Minibinder variants against 5-formyltetrahydrofolate cyclo-ligase

The target is 5-formyltetrahydrofolate cyclo-ligase from Ilumatobacter sp.

Target sequence: MRVLRRSVADPVERSRAIVRQLRSMPDVQRADTVMAFTPVAGEPDVTELMVHGGVLPEHEPDPASVDVVIVPGLAFTPRGDRLGQGGGWYDRFLAGLRPDAVTIGVGFHEQVVDHLPVESHDIRLHHIVTA

Starting binder sequence: NPSTADEILARILFILIRAYRRFLRRNPGASEEAQRKFLRGLVRIYRLEAAAILDSDPEDLDDYFKPR

This is the structural model for those sequences.
């Protein structure tokens, strides 16, 4: 028998709180296509959003087909700045979105910082949702 | 075959150190207090990530750096 030690306090409950917040947003409610992500260690699990009409990065969807993108990261600011994991995938994907698409960063509240060093051309997320 | 916890932690640390160096470069007039506050935020993030990675089953780490 293996005893699980949880490093992130209450990650299941906090992930559900994030999902509830996302579902309450008008932009999410009216979206036809929502892109989320399969969580890795340290990320909230928001896959519950994908029950109907969702896509994942591994599906390689056309950015122009997506109405809402849920984006993970290592850190965020309240203004929508994001520090990613270095691969640049989301930076490239977000650059291809339609102007009316909505971008939402998600994370645990410990990942919010007051400032991040951004480039002048970096894409700022529209919303940050944490729990 | 897959990424190990050590490799993942080293890459995260590299990203955070680079963010700190970039902060210093962009804010040469920042007080020592502002510099330490930014660094404390990065340390908090690293502690969260390290704990999550070290508590994970090795199989769950195989795809950590998949493109996304």
């Amino acid at each position: 028998m293996r005893v699980l030690r949880r490093s992130v306090a209450d990650p299941v409950e906090r992930s559900r709180a994030i999902v509830r917040q996302l579902r309450s947003m008008p932009d999410v409610q009216r979206a036809d296509t929502v892109m989320a992500f399969t969580p890795v260690a340290g990320e909230p699990d928001v896959t519950e959003l994908m029950v109907h009409g969702g896509v994942l990065p591994e599906h390689e969807p056309d950015p122009a087909s997506v109405d809402v993108v849920i984006v993970p990261g290592l850190a965020f600011t309240p203004r929508g700045d994001r520090l990613g994991q270095g691969g640049g995938w989301y930076d490239r994907f977000l650059a291809g979105l339609r102007p009316d698409a909505v971008t939402i960063g998600v994370g645990f509240h410990e990942q919010v910082v007051d400032h991040l060093p951004v480039e002048s051309h970096d894409i700022r997320l529209h919303h940050i949702v944490t729990a | 075959n897959p990424s190990t916890a050590d490799e993942i932690l080293a890459r995260i640390l590299f990203i955070l150190i680079r963010a700190y160096r970039r902060f210093l470069r962009r804010n040469p007039g920042a007080s020592e207090e502002a510099q330490r506050k930014f660094l404390r935020g990065l340390v908090r993030i690293y502690r969260l990530e390290a704990a999550a990675i070290l508590d994970s089953d090795p199989e769950d780490l195989d795809d950590y750096f998949k493109p996304r």

All structures and binding effects described here are computed predictions, and none is a measurement.

Variant 1. Mutating binder Ala19 to Val and Arg22 to Tyr, both in the first helix, leaves predicted affinity about the same. Val19 keeps the alanine's contact with target Leu83 and also reaches Pro117. Tyr22 packs against target Leu116 and Pro117 but cannot replace the arginine's salt bridge to Glu119. Nearby, binder Arg26 loses its own salt bridge and hydrogen bond. Added nonpolar packing may roughly offset the lost polar contacts. The starting design remains the current lead.

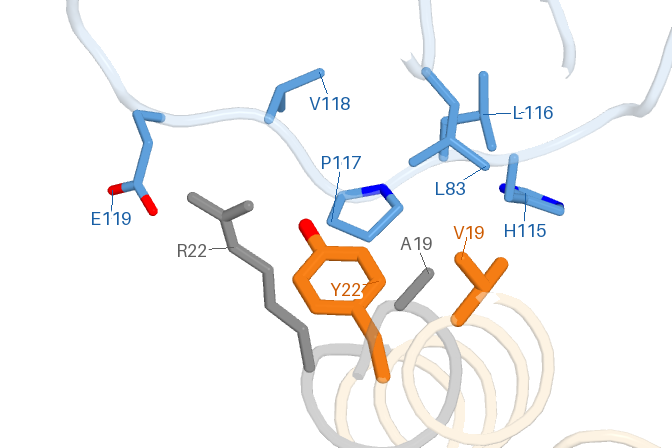
Arg22 to Tyr and Ala19 to Val near target Leu83, Leu116, Pro117 and Glu119, with old side chains in gray, new ones in orange and target residues in blue. Throughout, dashed lines are the polar contacts of just the one model drawn; the text counts only contacts that most of the models share.

Variant 2. With binder Ala52 to Gly and Tyr64 to Pro, predicted affinity falls sharply. In the current lead, Ala52 in the second helix rests on target Ala41, and Tyr64 in the C-terminal loop lies against target Val40 and Gln85. The variant has no reliable modelled placement, so its contacts are unknown. Glycine tends to loosen a helix, while proline removes the aromatic ring and constrains the loop. Either could be responsible, and neither is kept.

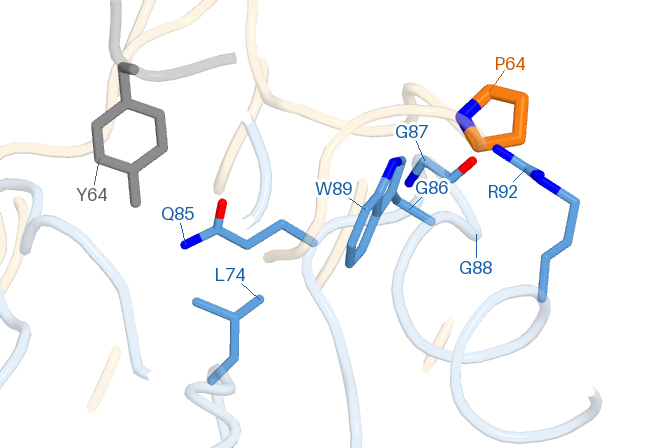
Tyr64 to Pro, overlaid on the earlier design's pose, near target Leu74, Gln85 and Trp89.

Variant 3. Binder Leu48 to Val is predicted to be harmless, though no improvement. The leucine, in the second helix, contacts target Val8 and Gln111, whereas the shorter valine meets Glu110. A smaller hydrophobic side chain seems to serve about equally well, so the current lead keeps its leucine.

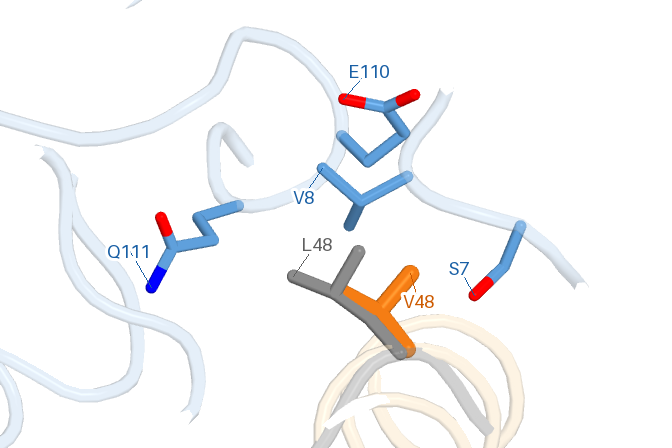
Leu48 to Val beside target Val8, Glu110 and Gln111.

Variant 4. Binder Tyr64 to Leu and Arg68 to Met together are expected to reduce affinity greatly. In the current lead, Tyr64 contacts target Val40 and Gln85, and the terminal Arg68 lies against target Val40 and Pro57 while forming a salt bridge with Glu43. The variant cannot be positioned with confidence. It lacks both the ring and the positive charge, which suggests that this loop needs more than generic hydrophobic side chains. Tyr64 is also replaced in variant 2, but a second mutation clouds each case. The pair is dropped.

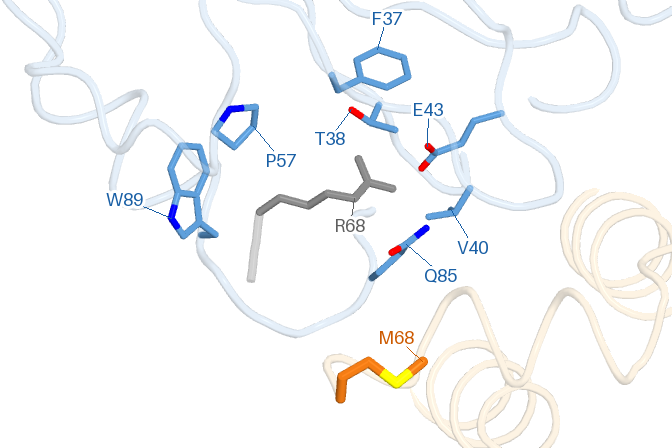
Arg68 to Met, overlaid on the earlier design's pose, near target Val40, Glu43 and Pro57.

Variant 5. Predicted affinity falls when binder Ile45 goes to Leu and Ala51 to Leu, both in the second helix. Leu45 retains the contact with target Ala75 and adds Gln111 and Val113, while Leu51 meets target Ser7 just as the alanine does. New hydrogen bonds also appear, from binder Arg11 and Arg68 to the backbone of target Gln85 and Trp89, respectively. These gains do not explain the decline, and the current lead is unchanged.

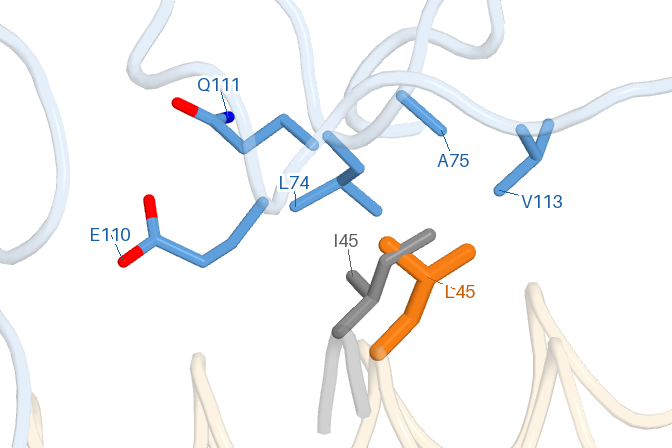
Ile45 to Leu among target Ala75, Gln111 and Val113.

Variant 6. Binder Ala51 to Glu is expected neither to help nor to hurt. The alanine sits against target Ser7, while the glutamate only grazes Arg6, Ser7 and Val8 and forms no salt bridge with the arginine. The position appears peripheral enough to accept a longer, charged side chain without benefiting from it. Ala51 stays.

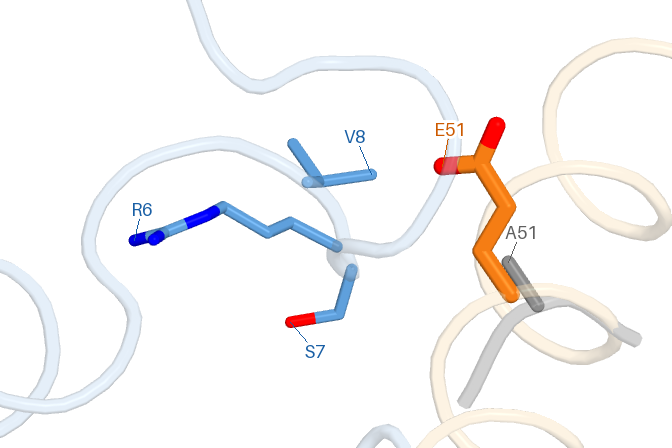
Ala51 to Glu near target Arg6, Ser7 and Val8.

Variant 7. The combination of binder Arg26 to Tyr and Leu48 to Asn is predicted to be very harmful. In the current lead, Arg26 in the first helix hydrogen-bonds to the backbone of target Val118 and pairs with Glu119, and Leu48 contacts target Val8 and Gln111. No dependable binding mode emerges for the variant. Tyrosine removes the charge at one site, and asparagine puts a polar amide where leucine and valine are both accepted at the other. The effects cannot be separated, and both mutations are discarded.

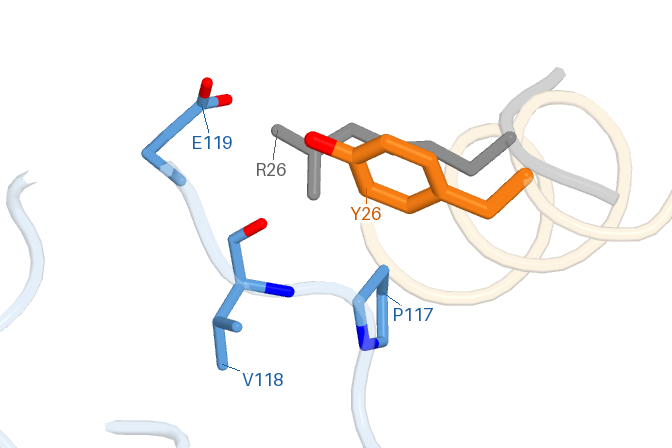
Arg26 to Tyr, overlaid on the earlier design's pose, beside target Pro117, Val118 and Glu119.

Variant 8. Binder Lys37 to Arg has essentially no effect on predicted affinity. From the second helix, either side chain forms a salt bridge with target Asp114. The shared positive charge is probably what this contact needs, and the current lead retains lysine.

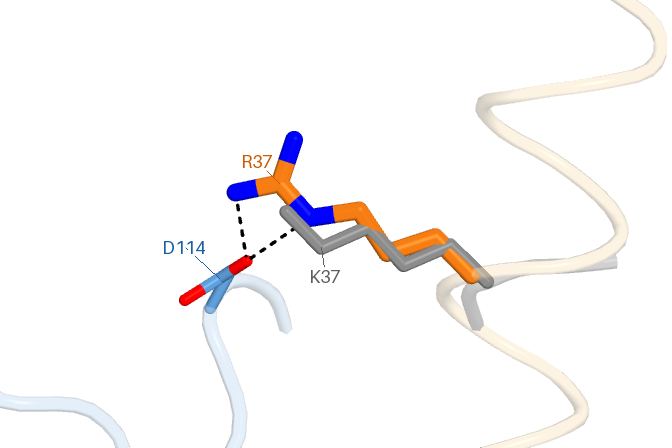
Lys37 to Arg opposite target Asp114.

Variant 9. Binder Leu48 to Phe is expected to enhance affinity. The ring preserves the leucine's contacts with target Val8 and Gln111 and extends to Gly42, Phe108 and Glu110. Elsewhere, binder Ile45 reaches target Val113, and binder Tyr64 hydrogen-bonds to target Gln85. Since valine and leucine perform alike here, a plausible reading is that both leave space that a broad aromatic side chain can fill, next to the target's own phenylalanine. This variant becomes the current lead.

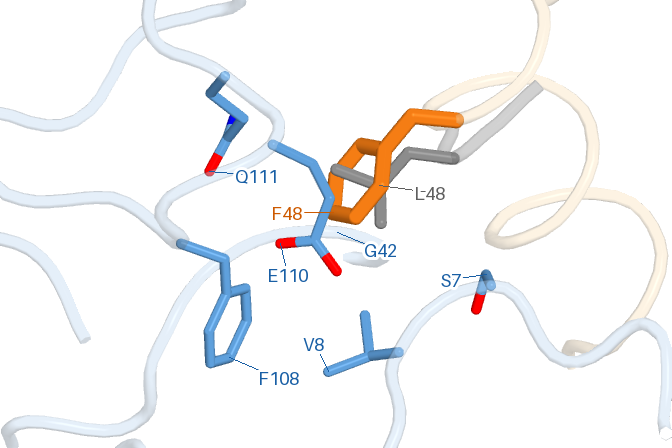
Leu48 to Phe among target Val8, Gly42, Phe108, Glu110 and Gln111.

Variant 10. After binder Pro67 to His, predicted affinity holds about steady. The proline, in the C-terminal loop, hardly reaches target Pro57 and Trp89. Histidine packs against both, contacts Glu58 and hydrogen-bonds to Glu60. However, the binder also sits differently on the target, so the local gains may be offset by the shift. The mutation is not adopted in this background.

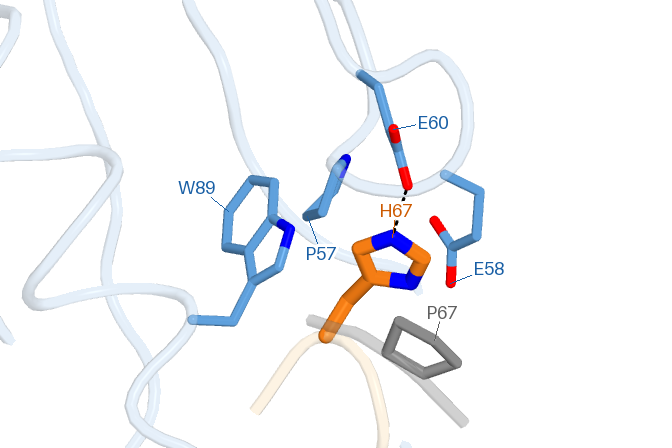
Pro67 to His near target Pro57, Glu58, Glu60 and Trp89.

Variant 11. Predicted affinity rises with binder Leu13 to Ala and Glu49 to Met. Position 13, in the first helix, has no consistent target contact as either residue. In the second helix, Met49 gives up the glutamate's hydrogen bond to target Gln111, keeps the contact with Leu74 and adds Gly42. A flexible, nonpolar side chain may suit this spot better than a carboxylate, which is costly to shield from water. The binder's loop also adjusts: Tyr64 trades its contacts with target Gln85 for a hydrogen bond to the backbone of target Ala41, while binder Phe65 and Pro67 settle against target Gln85 and Trp89, respectively. Neither mutation is tested alone, so the credit belongs to the pair, and both enter the current lead.

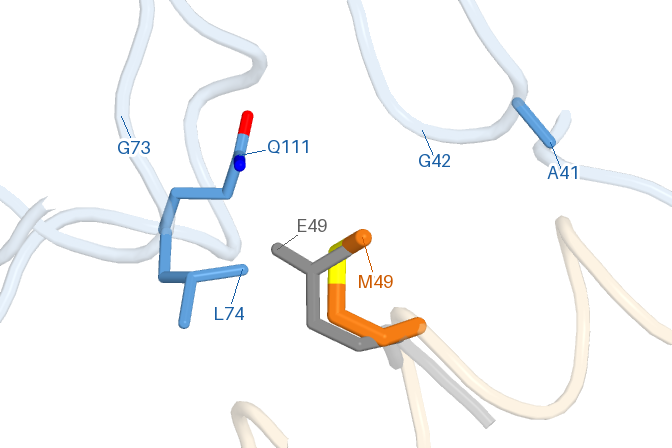
Glu49 to Met among target Gly42, Leu74 and Gln111.

Variant 12. Binder Arg26 to Gln is predicted to be neutral. In the current lead's model, the arginine only brushes target Val118 and Glu119. Glutamine packs against target Pro117 and hydrogen-bonds to the Val118 backbone. An uncharged hydrogen-bond donor seems sufficient here, which hints that lost charge alone does not account for variant 7. Arg26 is retained.

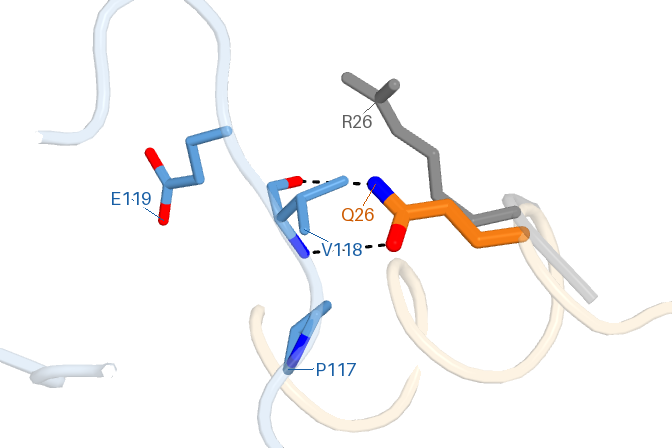
Arg26 to Gln beside target Pro117, Val118 and Glu119.

Variant 13. Binder Ile15 to Val with Leu54 to Phe is expected to hurt. Ile15, in the first helix, contacts target Leu74, Leu83 and Gln85, but the variant binds in another arrangement, where Val15 has no lasting contact. Position 54, in the second helix, makes no stable target contact before or after. The shorter valine or an indirect effect of the bulkier phenylalanine could cause the shift. The current lead stands.

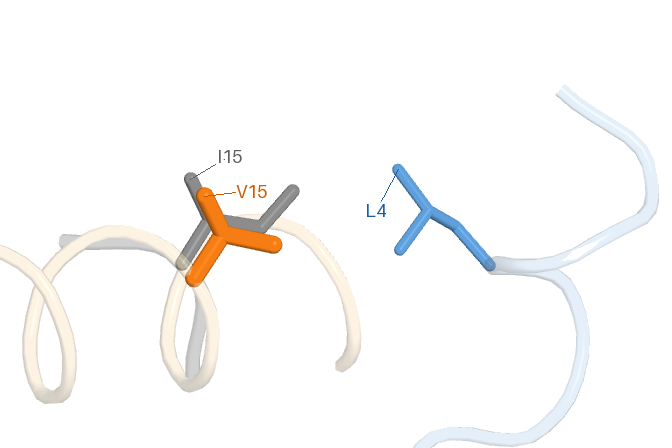
Ile15 to Val, with the old binder overlaid on the new pose and target Leu4 drawn.

Variant 14. Binder Pro67 to His, now in the presence of Ala13 and Met49, is predicted to be helpful. The proline contacts only target Trp89, whereas histidine also packs against Pro57 and Glu58 and hydrogen-bonds to Glu60. Its ring offers both a flat surface and a polar nitrogen, a good match for this mixed aromatic and acidic patch. Binder Arg68 gains contact with target Gln85, although its backbone loses hydrogen bonding to target Thr38. The histidine's partners are the same as in variant 10, but this time the binder stays in place, which may explain the different result. His67 joins the current lead.

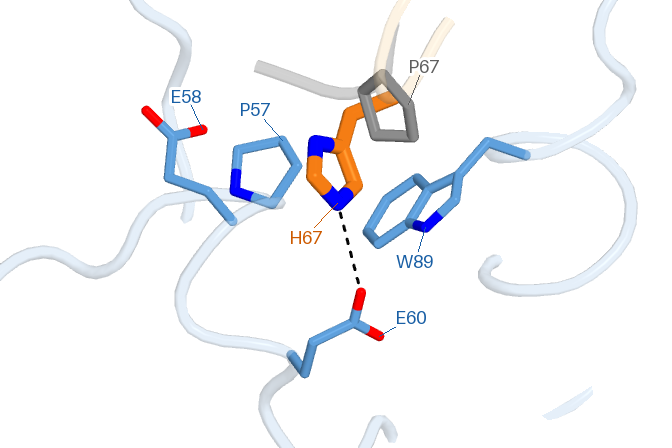
Pro67 to His among target Pro57, Glu58, Glu60 and Trp89.

Variant 15. Changing binder Leu16 to Pro and His67 to Thr lowers predicted affinity. Thr67 still contacts target Pro57 and Trp89 but loses Glu58 and the hydrogen bond to Glu60. Leu16 only skims target Leu83, yet a proline there could distort the first helix. Consistent with this, binder Ile12 and Ala19 lose their contacts with target Leu74 and Leu83, respectively, even as binder Phe38 and Ile45 gain others. Either mutation could contribute, and neither is carried forward.

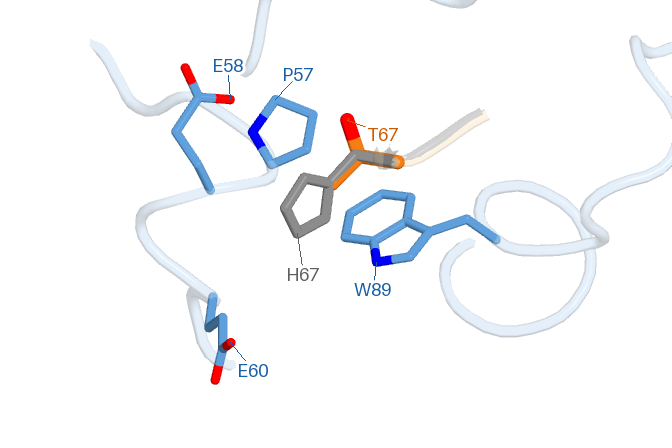
His67 to Thr near target Pro57, Glu58, Glu60 and Trp89.

Variant 16. On its own, binder Ile15 to Val leaves predicted affinity roughly unchanged. Valine keeps target Leu74 and Leu83 and loses only Gln85, while binder Ile45 picks up target Leu74. Hydrophobic cover for the leucines seems to be enough. This casts suspicion on Leu54 to Phe in variant 13, although that variant also lacks His67. The current lead keeps Ile15.

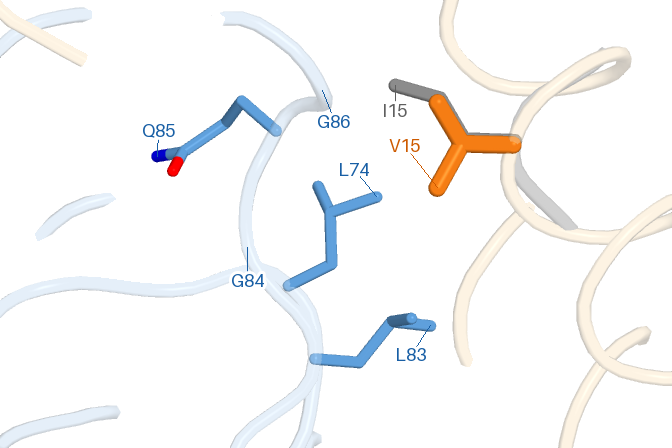
Ile15 to Val beside target Leu74, Leu83 and Gln85.

Variant 17. Combining binder Ile15 to Val with Arg26 to Gln is predicted to be harmless but brings no gain. Val15 again contacts target Leu74 and Leu83 without reaching Gln85. In the current lead, Arg26 forms a salt bridge with target Glu119. Gln26 gives that up, preserves the hydrogen bond to the target's Val118 backbone and packs against Pro117. Each mutation is tolerated separately, and they appear equally compatible together. Neither is adopted.

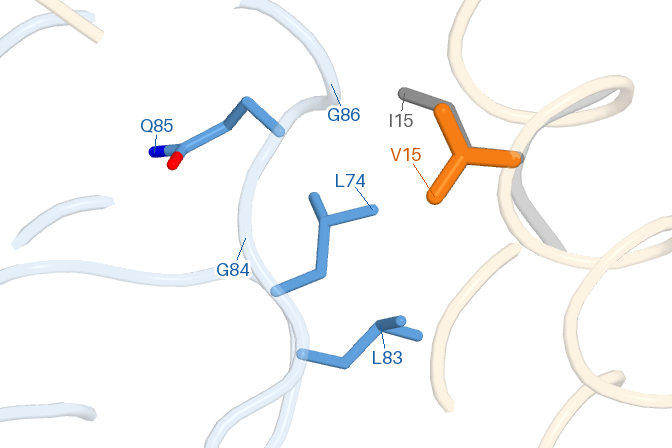
Ile15 to Val near target Leu74, Leu83 and Gln85, in the variant that also carries Arg26 to Gln.

The best design overall is variant 14, which carries Leu13 to Ala, Leu48 to Phe, Glu49 to Met and Pro67 to His. Its predicted affinity is far higher than that of the starting design, and its interface is modelled with confidence.

Final binder sequence: NPSTADEILARIAFILIRAYRRFLRRNPGASEEAQRKFLRGLVRIYRFMAAAILDSDPEDLDDYFKHR

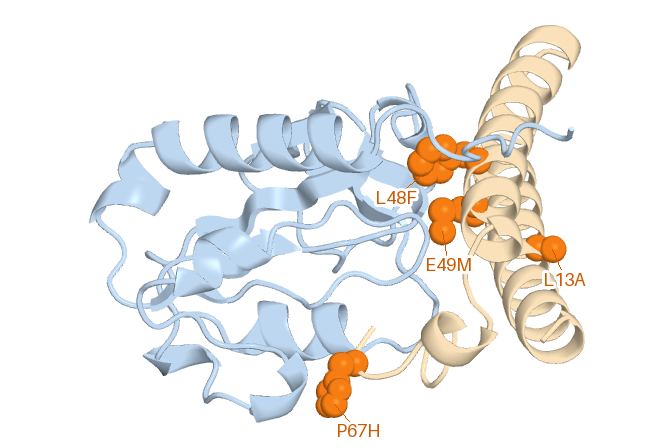
The whole final complex, with the target in pale blue, the binder in pale orange and the side chains that differ from the start as orange spheres.

Against this target, the predictions favor a hydrophobic center with polar contacts around it. On the binder's second helix, they favor an aromatic ring at position 48, facing target Val8, Gly42 and Phe108. They also favor methionine at 49 against target Leu74, though it is tested only alongside Ala13. On the first helix, binder Ile12, Ile15 and Ala19 cover target Leu74 and Leu83, and valine is acceptable at 15.

At the edges, either lysine or arginine at binder position 37 pairs with target Asp114, and either arginine or glutamine at 26 hydrogen-bonds to the backbone of target Val118. Binder Arg22 pairs with target Glu119, and binder Arg44, never varied, hydrogen-bonds to the backbone of target Glu110 and Val112. In the binder's loop, the predictions favor histidine at 67, reaching target Trp89 and Glu60, when Ala13 and Met49 are present. They also favor keeping Tyr64 against target Val40 and Ala41, and Arg68 opposite target Glu43.

The changes to avoid all come from paired mutations, so they remain tentative: replacing binder Tyr64 or Arg68, placing a small polar residue at 48 or tyrosine at 26, introducing proline or glycine into the helices, adding bulk at 54, and putting leucine at both 45 and 51. Extra contacts alone do not guarantee higher predicted affinity, and a mutation that is neutral in one background can be favored in another.